# Side-chain changes in a minibinder against a Paenibacillaceae NlpC/P60 protein

A tryptophan, set beside a phenylalanine in a helix, is the most distinctive residue of the site considered here, on an NlpC/P60 family protein from Paenibacillaceae. All structures and effects on binding are computed, and none has been tested experimentally.

Target sequence: MQNKFSFVRKIMTVTLGATILMSAFSVGQASFIPTAAAAVSKADRVVSLALSYKGRITYDFGTRNPSRLIFDCSSFTEFIFAKVGVDLKWGTKYQKYAGHYVSKSNLRKGDLVFFDTIGRNNRAINHVGIYMGSGKFIHDTPSVDGLAISNLSTGFWSTHYVTGRRVL

Starting minibinder, 66 residues: MTLEEFEDFFKYALRYERANYASLSPEAKRRFADAKRRVAAVTTEAGYRAIIKELYKFLLREQGTY

This is the structural model for those sequences.
């Protein structure tokens, strides 16, 4: 029964630590708590920033031109995430391995979402976007020559979805 | 996309064409044929990228990806 005693000690230690350290523990608990809050704040910043560029971005293949606001799908994600301190490499071949895997059902705001846009979904990633929550994502796409908000829960993008990555 | 990603994308698009030729629309058949012909003649990286961009934009729009 060593695990039960270890578990009980951990609970009591955390409880006592939180009680004692709420008066003197502010730095450690505040550091831990603000870190979680900062991650949520980064996700909101990413989505808000991406939305602020809607109507201002031009899509072009193989292009990373922040001064003229000309990007492809993965240079746009690179550009946005750099503004919140996340260094993505240009290219879906690199970004599909960034951060940690996230299942489709566990996607949250600010996650990267990846697709195979050619014919059937053969899981050959060639497109990336930013999940906004509520079954929507924003991406730089040639189909509208700029930023679009598309439905992840139904239609083409749902069936062409390959994977998600969390980098925040 | 990097140039490498363009080349990989085009190779993948050509595999798709071969595997699904009978089911391609007449316009898709023309667009693939045009892309292959133009790639065979192209002498610049910019020209190559333009050919692939046109094909990809068409395929996305044909599939209703708005």
């Amino acid at each position: 029964m060593q695990n039960k005693f270890s578990f009980v000690r951990k609970i009591m230690t955390v409880t006592l630590g939180a009680t004692i350290l709420m008066s003197a523990f502010s730095v450690g608990q505040a550091s831990f708590i603000p870190t979680a809050a900062a991650a949520v704040s980064k996700a909101d910043r990413v989505v808000s920033l991406a939305l602020s560029y809607k109507g201002r971005i031009t899509y072009d293949f193989g292009t990373r031109n922040p001064s003229r606001l000309i990007f492809d799908c993965s240079s746009f994600t690179e550009f946005i995430f750099a503004k919140v301190g996340v260094d993505l490499k240009w290219g879906t071949k690199y970004q599909k391995y960034a951060g940690h895997y996230v299942s489709k059902s566990n996607l949250r705001k600010g996650d990267l979402v990846f697709f195979d846009t050619i014919g059937r979904n053969n899981r050959a990633i060639n497109h990336v976007g930013i999940y906004m929550g509520s079954g929507k994502f924003i991406h730089d796409t040639p189909s509208v020559d700029g930023l679009a908000i598309s439905n992840l829960s139904t239609g083409f993008w749902s069936t062409h979805y390959v994977t998600g990555r969390r980098v925040l | 996309m990097t140039l490498e990603e363009f080349e990989d994308f085009f190779k993948y698009a050509l595999r798709y064409e071969r595997a699904n030729y009978a089911s391609l629309s007449p316009e898709a058949k023309r667009r693939f044929a045009d892309a292959k012909r133009r790639v065979a003649a192209v002498t610049t990286e910019a020209g190559y990228r333009a050919i692939i961009k046109e094909l990809y934009k068409f395929l996305l729009r044909e599939q209703g990806t708005y």

The starting design has no reliably modeled position on the target. Each variant is compared with the parent sequence, the best design up to that point. Changes always refer to the binder.

(1) If E5→R in helix 1 and K53→R in helix 3 are introduced, the predicted verdict for binding is impairment. The first reverses a charge, and the second keeps a positive charge on a larger group. Neither design docks convincingly, so no contact explains the loss, and both changes are discarded.

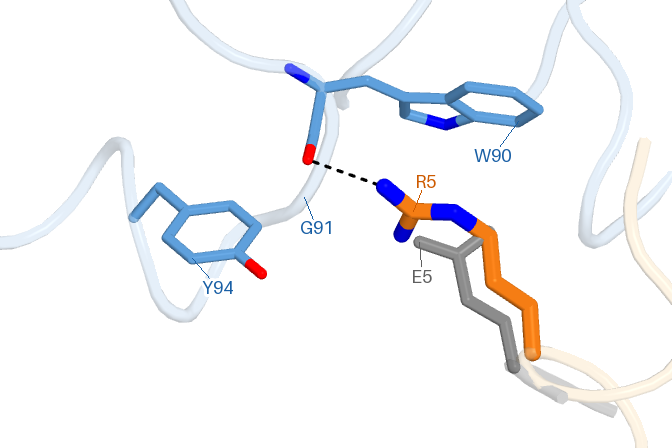
E5→R near target W90, G91 and Y94, with the old binder laid onto the new pose; close-ups show the old side chain in gray, the new in orange and target residues in blue. Dashes in these pictures mark polar contacts in a single prediction; some don't hold up in repeat predictions, and the text doesn't count them.

(2) The computed outcome of Y56→N is a less stable complex. A small amide replaces an aromatic ring in helix 3 and offers less surface to bury, but with the binder's placement uncertain before and after, this is only a possible cause. Y56 stays.

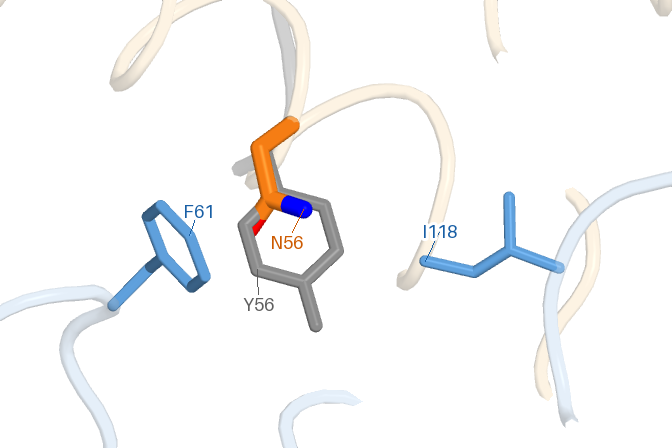
Y56→N near target F61 and I118, with the old binder laid onto the new pose.

(3) What F6→L with Y66→R does to predicted binding is reduce it. Aromatic rings are removed from helix 1 and the C-terminal loop. The interface remains unresolved, neither change can be blamed individually, and the pair is dropped.

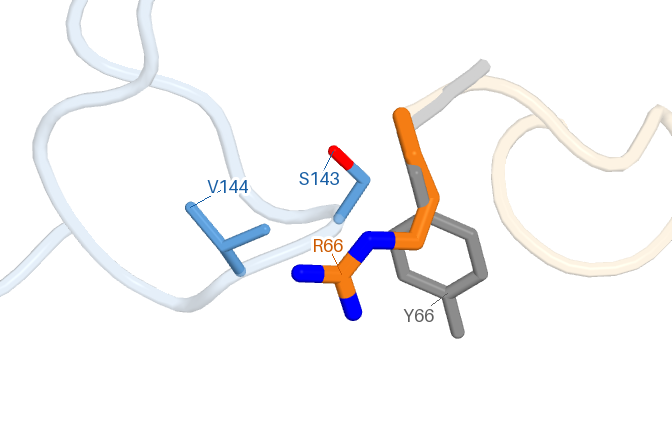
Y66→R near target S143 and V144.

(4) Engineered into the parent sequence, L59→E is expected to loosen binding. A charge in place of this leucine could disturb the packing of helix 3, though there is no dependable pose in which to check. The starting design remains the parent sequence.

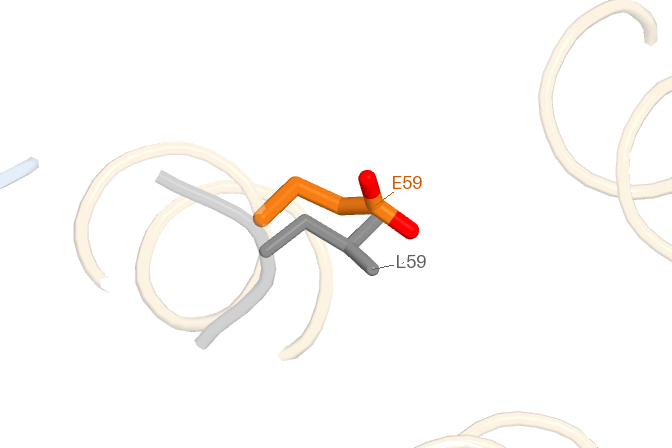
L59→E, with the old binder laid onto the new pose and no target residue close enough to draw.

(5) Following T65→E and Y66→D, modeled binding is greatly enhanced. The C-terminal loop becomes acidic, and the binder now takes a defined position. E65 hydrogen-bonds to target S143 and lies against target F156 and W157, while D66 only grazes those rings. Glutamate suits such a spot, with methylene groups to cover aromatic surface and a carboxylate to accept a hydrogen bond. The gain belongs to the pair, and both changes are carried forward.

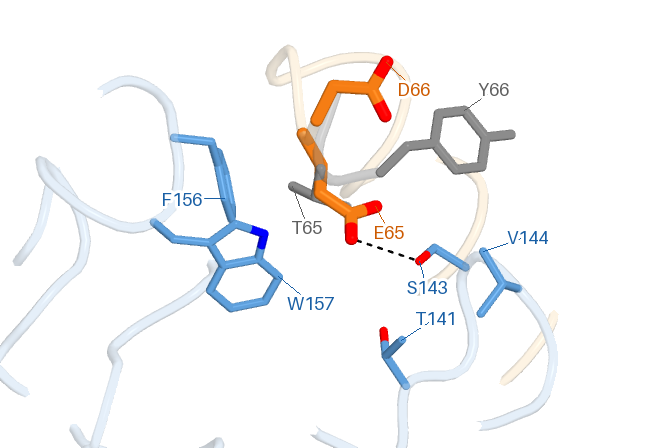
T65→E and Y66→D with target T141, S143, V144, F156 and W157.

(6) The variant with E5→D and I52→H is probably tighter than the parent sequence, by prediction. E5 packs against target G91 and K93 and hydrogen-bonds to the backbone of T92 and K93, whereas the shorter D5 rests on target F61. In helix 3, H52 keeps the isoleucine's contact with F61 and adds target Y59.

Elsewhere, binder M1, R49 and K57 gain packing on target G62, D60 and S143, respectively. Binder E4 loses its salt bridge to K93, M1 its backbone hydrogen bond to target D72, and F9 its contact with F61. The binder appears to settle differently, so the benefit cannot be assigned to either change. Both are kept.

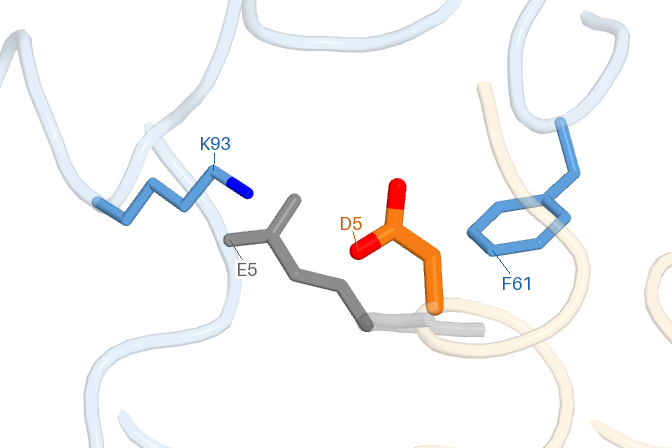
E5→D with target F61 and K93, the old binder laid onto the new pose.

(7) If K53→I and E65→R are introduced, the predicted verdict is severe impairment. In the parent sequence, K53 forms a salt bridge with target D145, packs against target Y59 and hydrogen-bonds to its backbone. Isoleucine can make neither polar interaction, and arginine reverses the charge next to target S143. The variant no longer docks reliably, which either change might cause, and it is rejected.

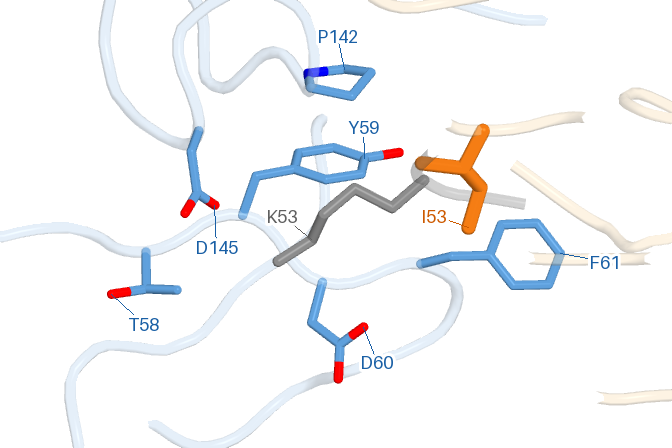
K53→I with target T58, Y59, D60, F61, P142 and D145.

(8) The computed outcome of K11→R is a strongly destabilized complex. Neither side chain makes lasting contact with the target from this helix 1 position. Binder K53 loses its packing on target Y59, but the contacts do not explain so large an effect. K11 is retained.

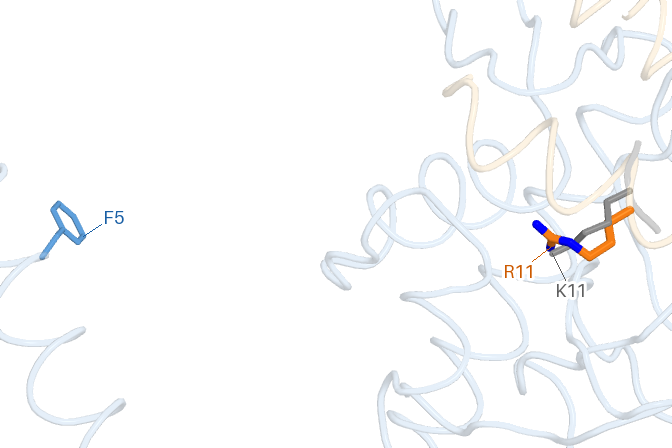
K11→R near target F5.

(9) What F9→W does to predicted binding is improve it. Both rings pack against target I118 from helix 1. With the larger indole present, binder Y12 gains hydrogen bonds to target D116 and N122 and packs against D116, while binder Y56 leaves I118. The tryptophan may therefore act partly by seating its neighbor against the target loop. W9 joins the parent sequence.

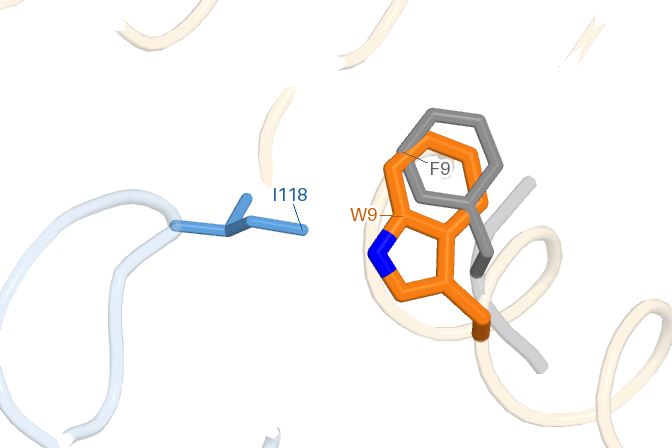
F9→W with target I118.

(10) Engineered into the parent sequence, E65→T is expected to loosen binding sharply. Threonine still touches target F156 and W157, but the hydrogen bond to S143 disappears. Binder L60 gains contact with S143, while binder K53 loses packing on target Y59 and D60, and binder Y56 loses its hydrogen bond to target H127. This reversion isolates position 65 and suggests that glutamate's reach and polar tip help hold helix 3 in place. E65 stays.

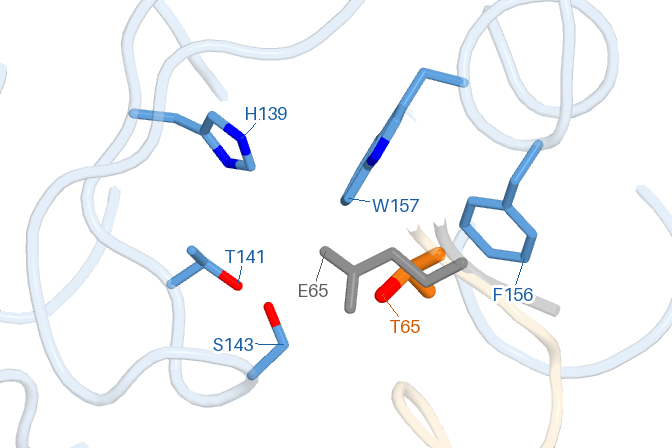
E65→T with target H139, T141, S143, F156 and W157.

(11) Following K53→N and Q63→M, modeled binding is essentially unaltered. N53 gives up the salt bridge to target D145 and the backbone bond to Y59, but still packs on Y59 and hydrogen-bonds to target D60 and the backbone of F61. Near the end of helix 3, Q63 hydrogen-bonds to the backbone of target T117 and G119 and contacts I118 and F156; M63 simply packs against G119 and F156. New contacts may offset those lost, or the changes may offset each other. The parent sequence stands.

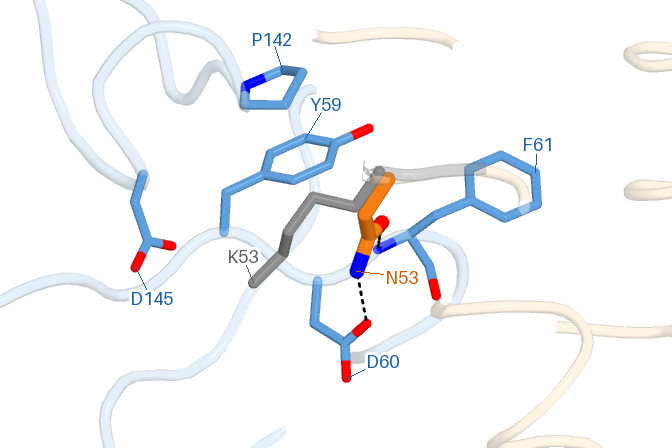
K53→N with target Y59, D60, F61, P142 and D145.

(12) The Q63→R variant is probably far looser than the parent sequence, by prediction. The binder loses its defined placement. Since methionine is tolerated in variant 11, losing the glutamine's hydrogen bonds seems an insufficient cause. Arginine's charge or bulk may fit poorly between target G119 and F156. Q63 is kept.

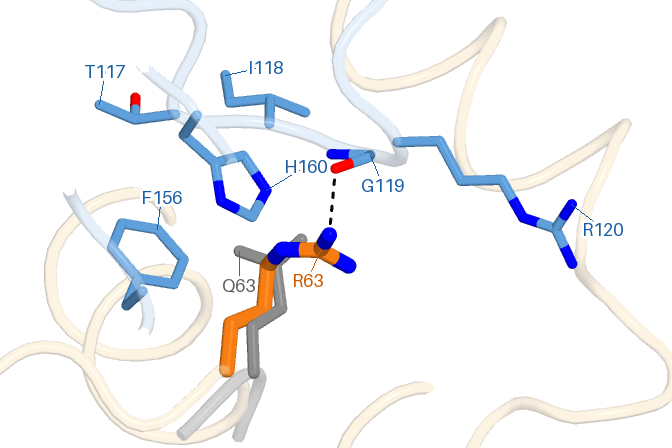
Q63→R with target T117, I118, G119, R120, F156 and H160.

(13) If Y12→F and E65→F are introduced, the predicted verdict is severe impairment. Phenylalanine lacks the hydroxyl with which Y12 can bond to target D116 and N122, and at position 65 it cannot bond to target S143. No trustworthy pose remains. Polar anchors in helix 1 and the tail are removed together, so their shares are unknown, and neither change is adopted.

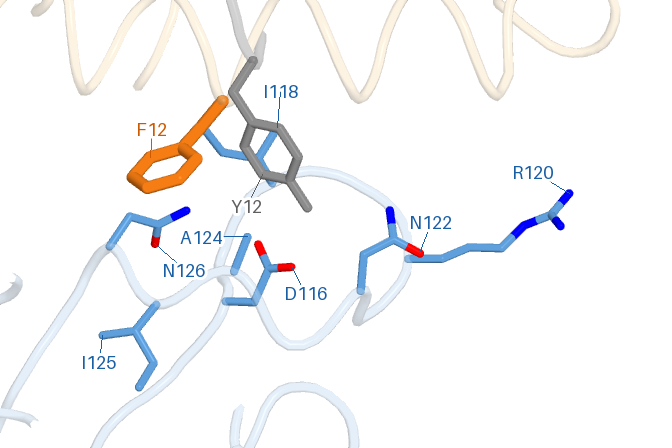
Y12→F with target D116, I118, R120, N122, A124, I125 and N126.

(14) The computed outcome of Y16→W with Q63→Y is a much less stable complex. In the parent sequence, Y16 in helix 1 and Q63 both engage the target loop at I118 and G119. The variant binds in a different pose, with W16 hydrogen-bonded to target D60 and packed on F61, and Y63 making a backbone-to-backbone bond with target G62. The larger rings may not fit together at the original site. Both are discarded.

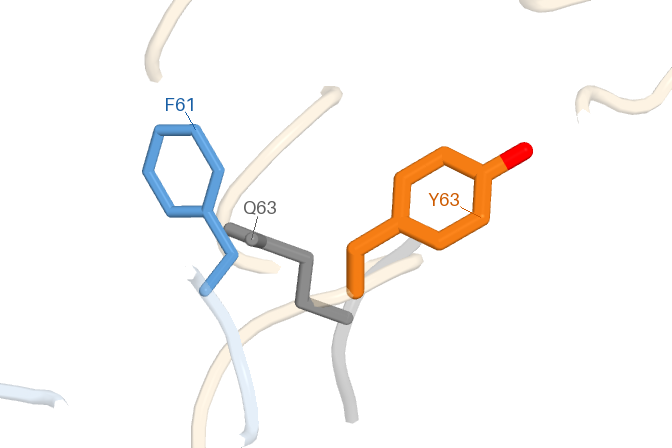
Q63→Y with target F61, the old binder laid onto the new pose.

(15) What D5→N with Y12→F does to predicted binding is reduce it greatly. D5, which in the current parent sequence forms a salt bridge with target K93, becomes a neutral amide resting on target F61. F12 still packs against target I118 and A124 but loses D116 and N122. Binder Y56 also loses its bond to target H127, and binder L60 its contact with W157. The result fits a need for polar anchors on helix 1, without separating the two changes. Neither is kept.

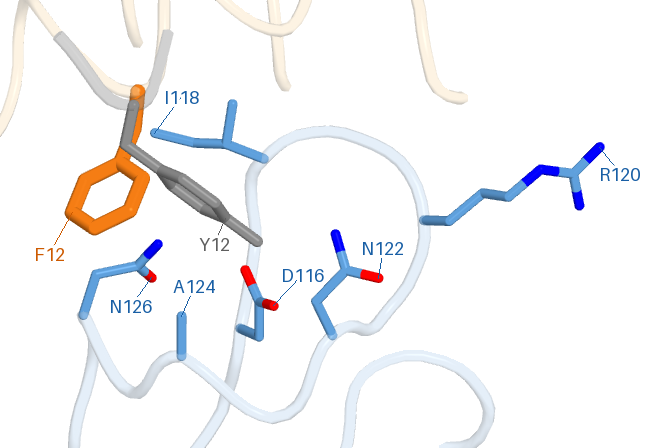
Y12→F with target D116, I118, R120, N122, A124 and N126.

(16) Engineered into the parent sequence, A13→G is expected to loosen binding. Both residues only brush target I118, yet binder K53 loses packing on target Y59 and D60. Glycine may make helix 1 less stable, an indirect effect that the contacts cannot confirm. A13 stays.

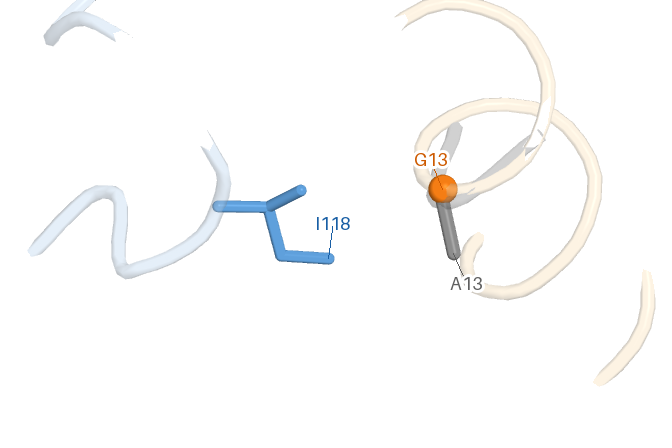
A13→G with target I118.

(17) Following H52→V and L60→T, modeled binding is greatly reduced. In the parent sequence, H52 lies against target Y59 and F61, and L60 fills the space among target T117, P142, F156 and W157. The replacements are smaller and β-branched, so they may both cover less surface and suit helix 3 less well. The binder has no dependable position, and the pair is rejected.

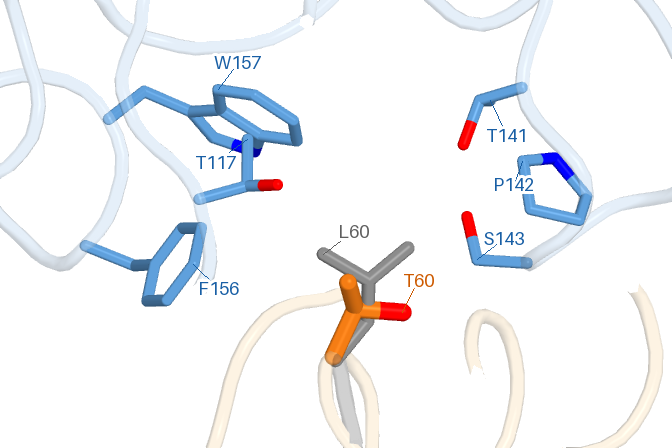
L60→T with target T117, T141, P142, S143, F156 and W157, the variant laid onto the earlier design's pose.

The best design overall is variant 9, which carries E5→D, F9→W, I52→H, T65→E and Y66→D. Its interface is modeled with confidence, and it is predicted to bind far better than the starting design.

Final sequence: MTLEDFEDWFKYALRYERANYASLSPEAKRRFADAKRRVAAVTTEAGYRAIHKELYKFLLREQGED

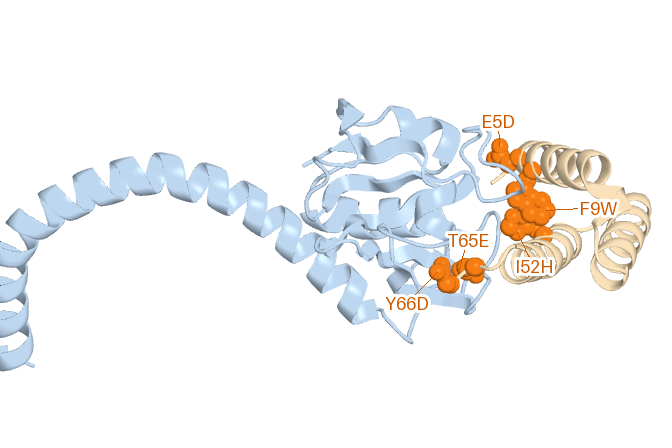
The whole final complex, with the target pale blue, the binder pale orange and side chains that differ from the start as orange spheres.

The predictions favor a binder that combines hydrophobic packing with well-placed polar groups. At target F156 and W157, they favor leucine at binder position 60 and an acidic tail, with E65 reaching target S143. Around target I118, they favor aromatic side chains on helix 1: W9, Y16 and Y12, whose hydroxyl can reach target D116 and N122. Binder Y56 adds hydrogen bonds to target T117 and H127, and position 63 appears to need a flexible, neutral side chain such as glutamine or methionine.

At the other side of the site, binder F6 and H52 cover target F61, and complementary charges pair binder D5 with target K93, R49 with D60, and K53 with D145. Asparagine at position 53 is tolerated alongside M63. Several of these preferences rest on modeled contacts or paired changes alone.

Single changes argue against threonine at binder position 65, arginine at 11 or 63, and glycine at 13. Paired changes also warn against removing the Y12 hydroxyl, enlarging positions 16 and 63 together, and shrinking positions 52 and 60 together.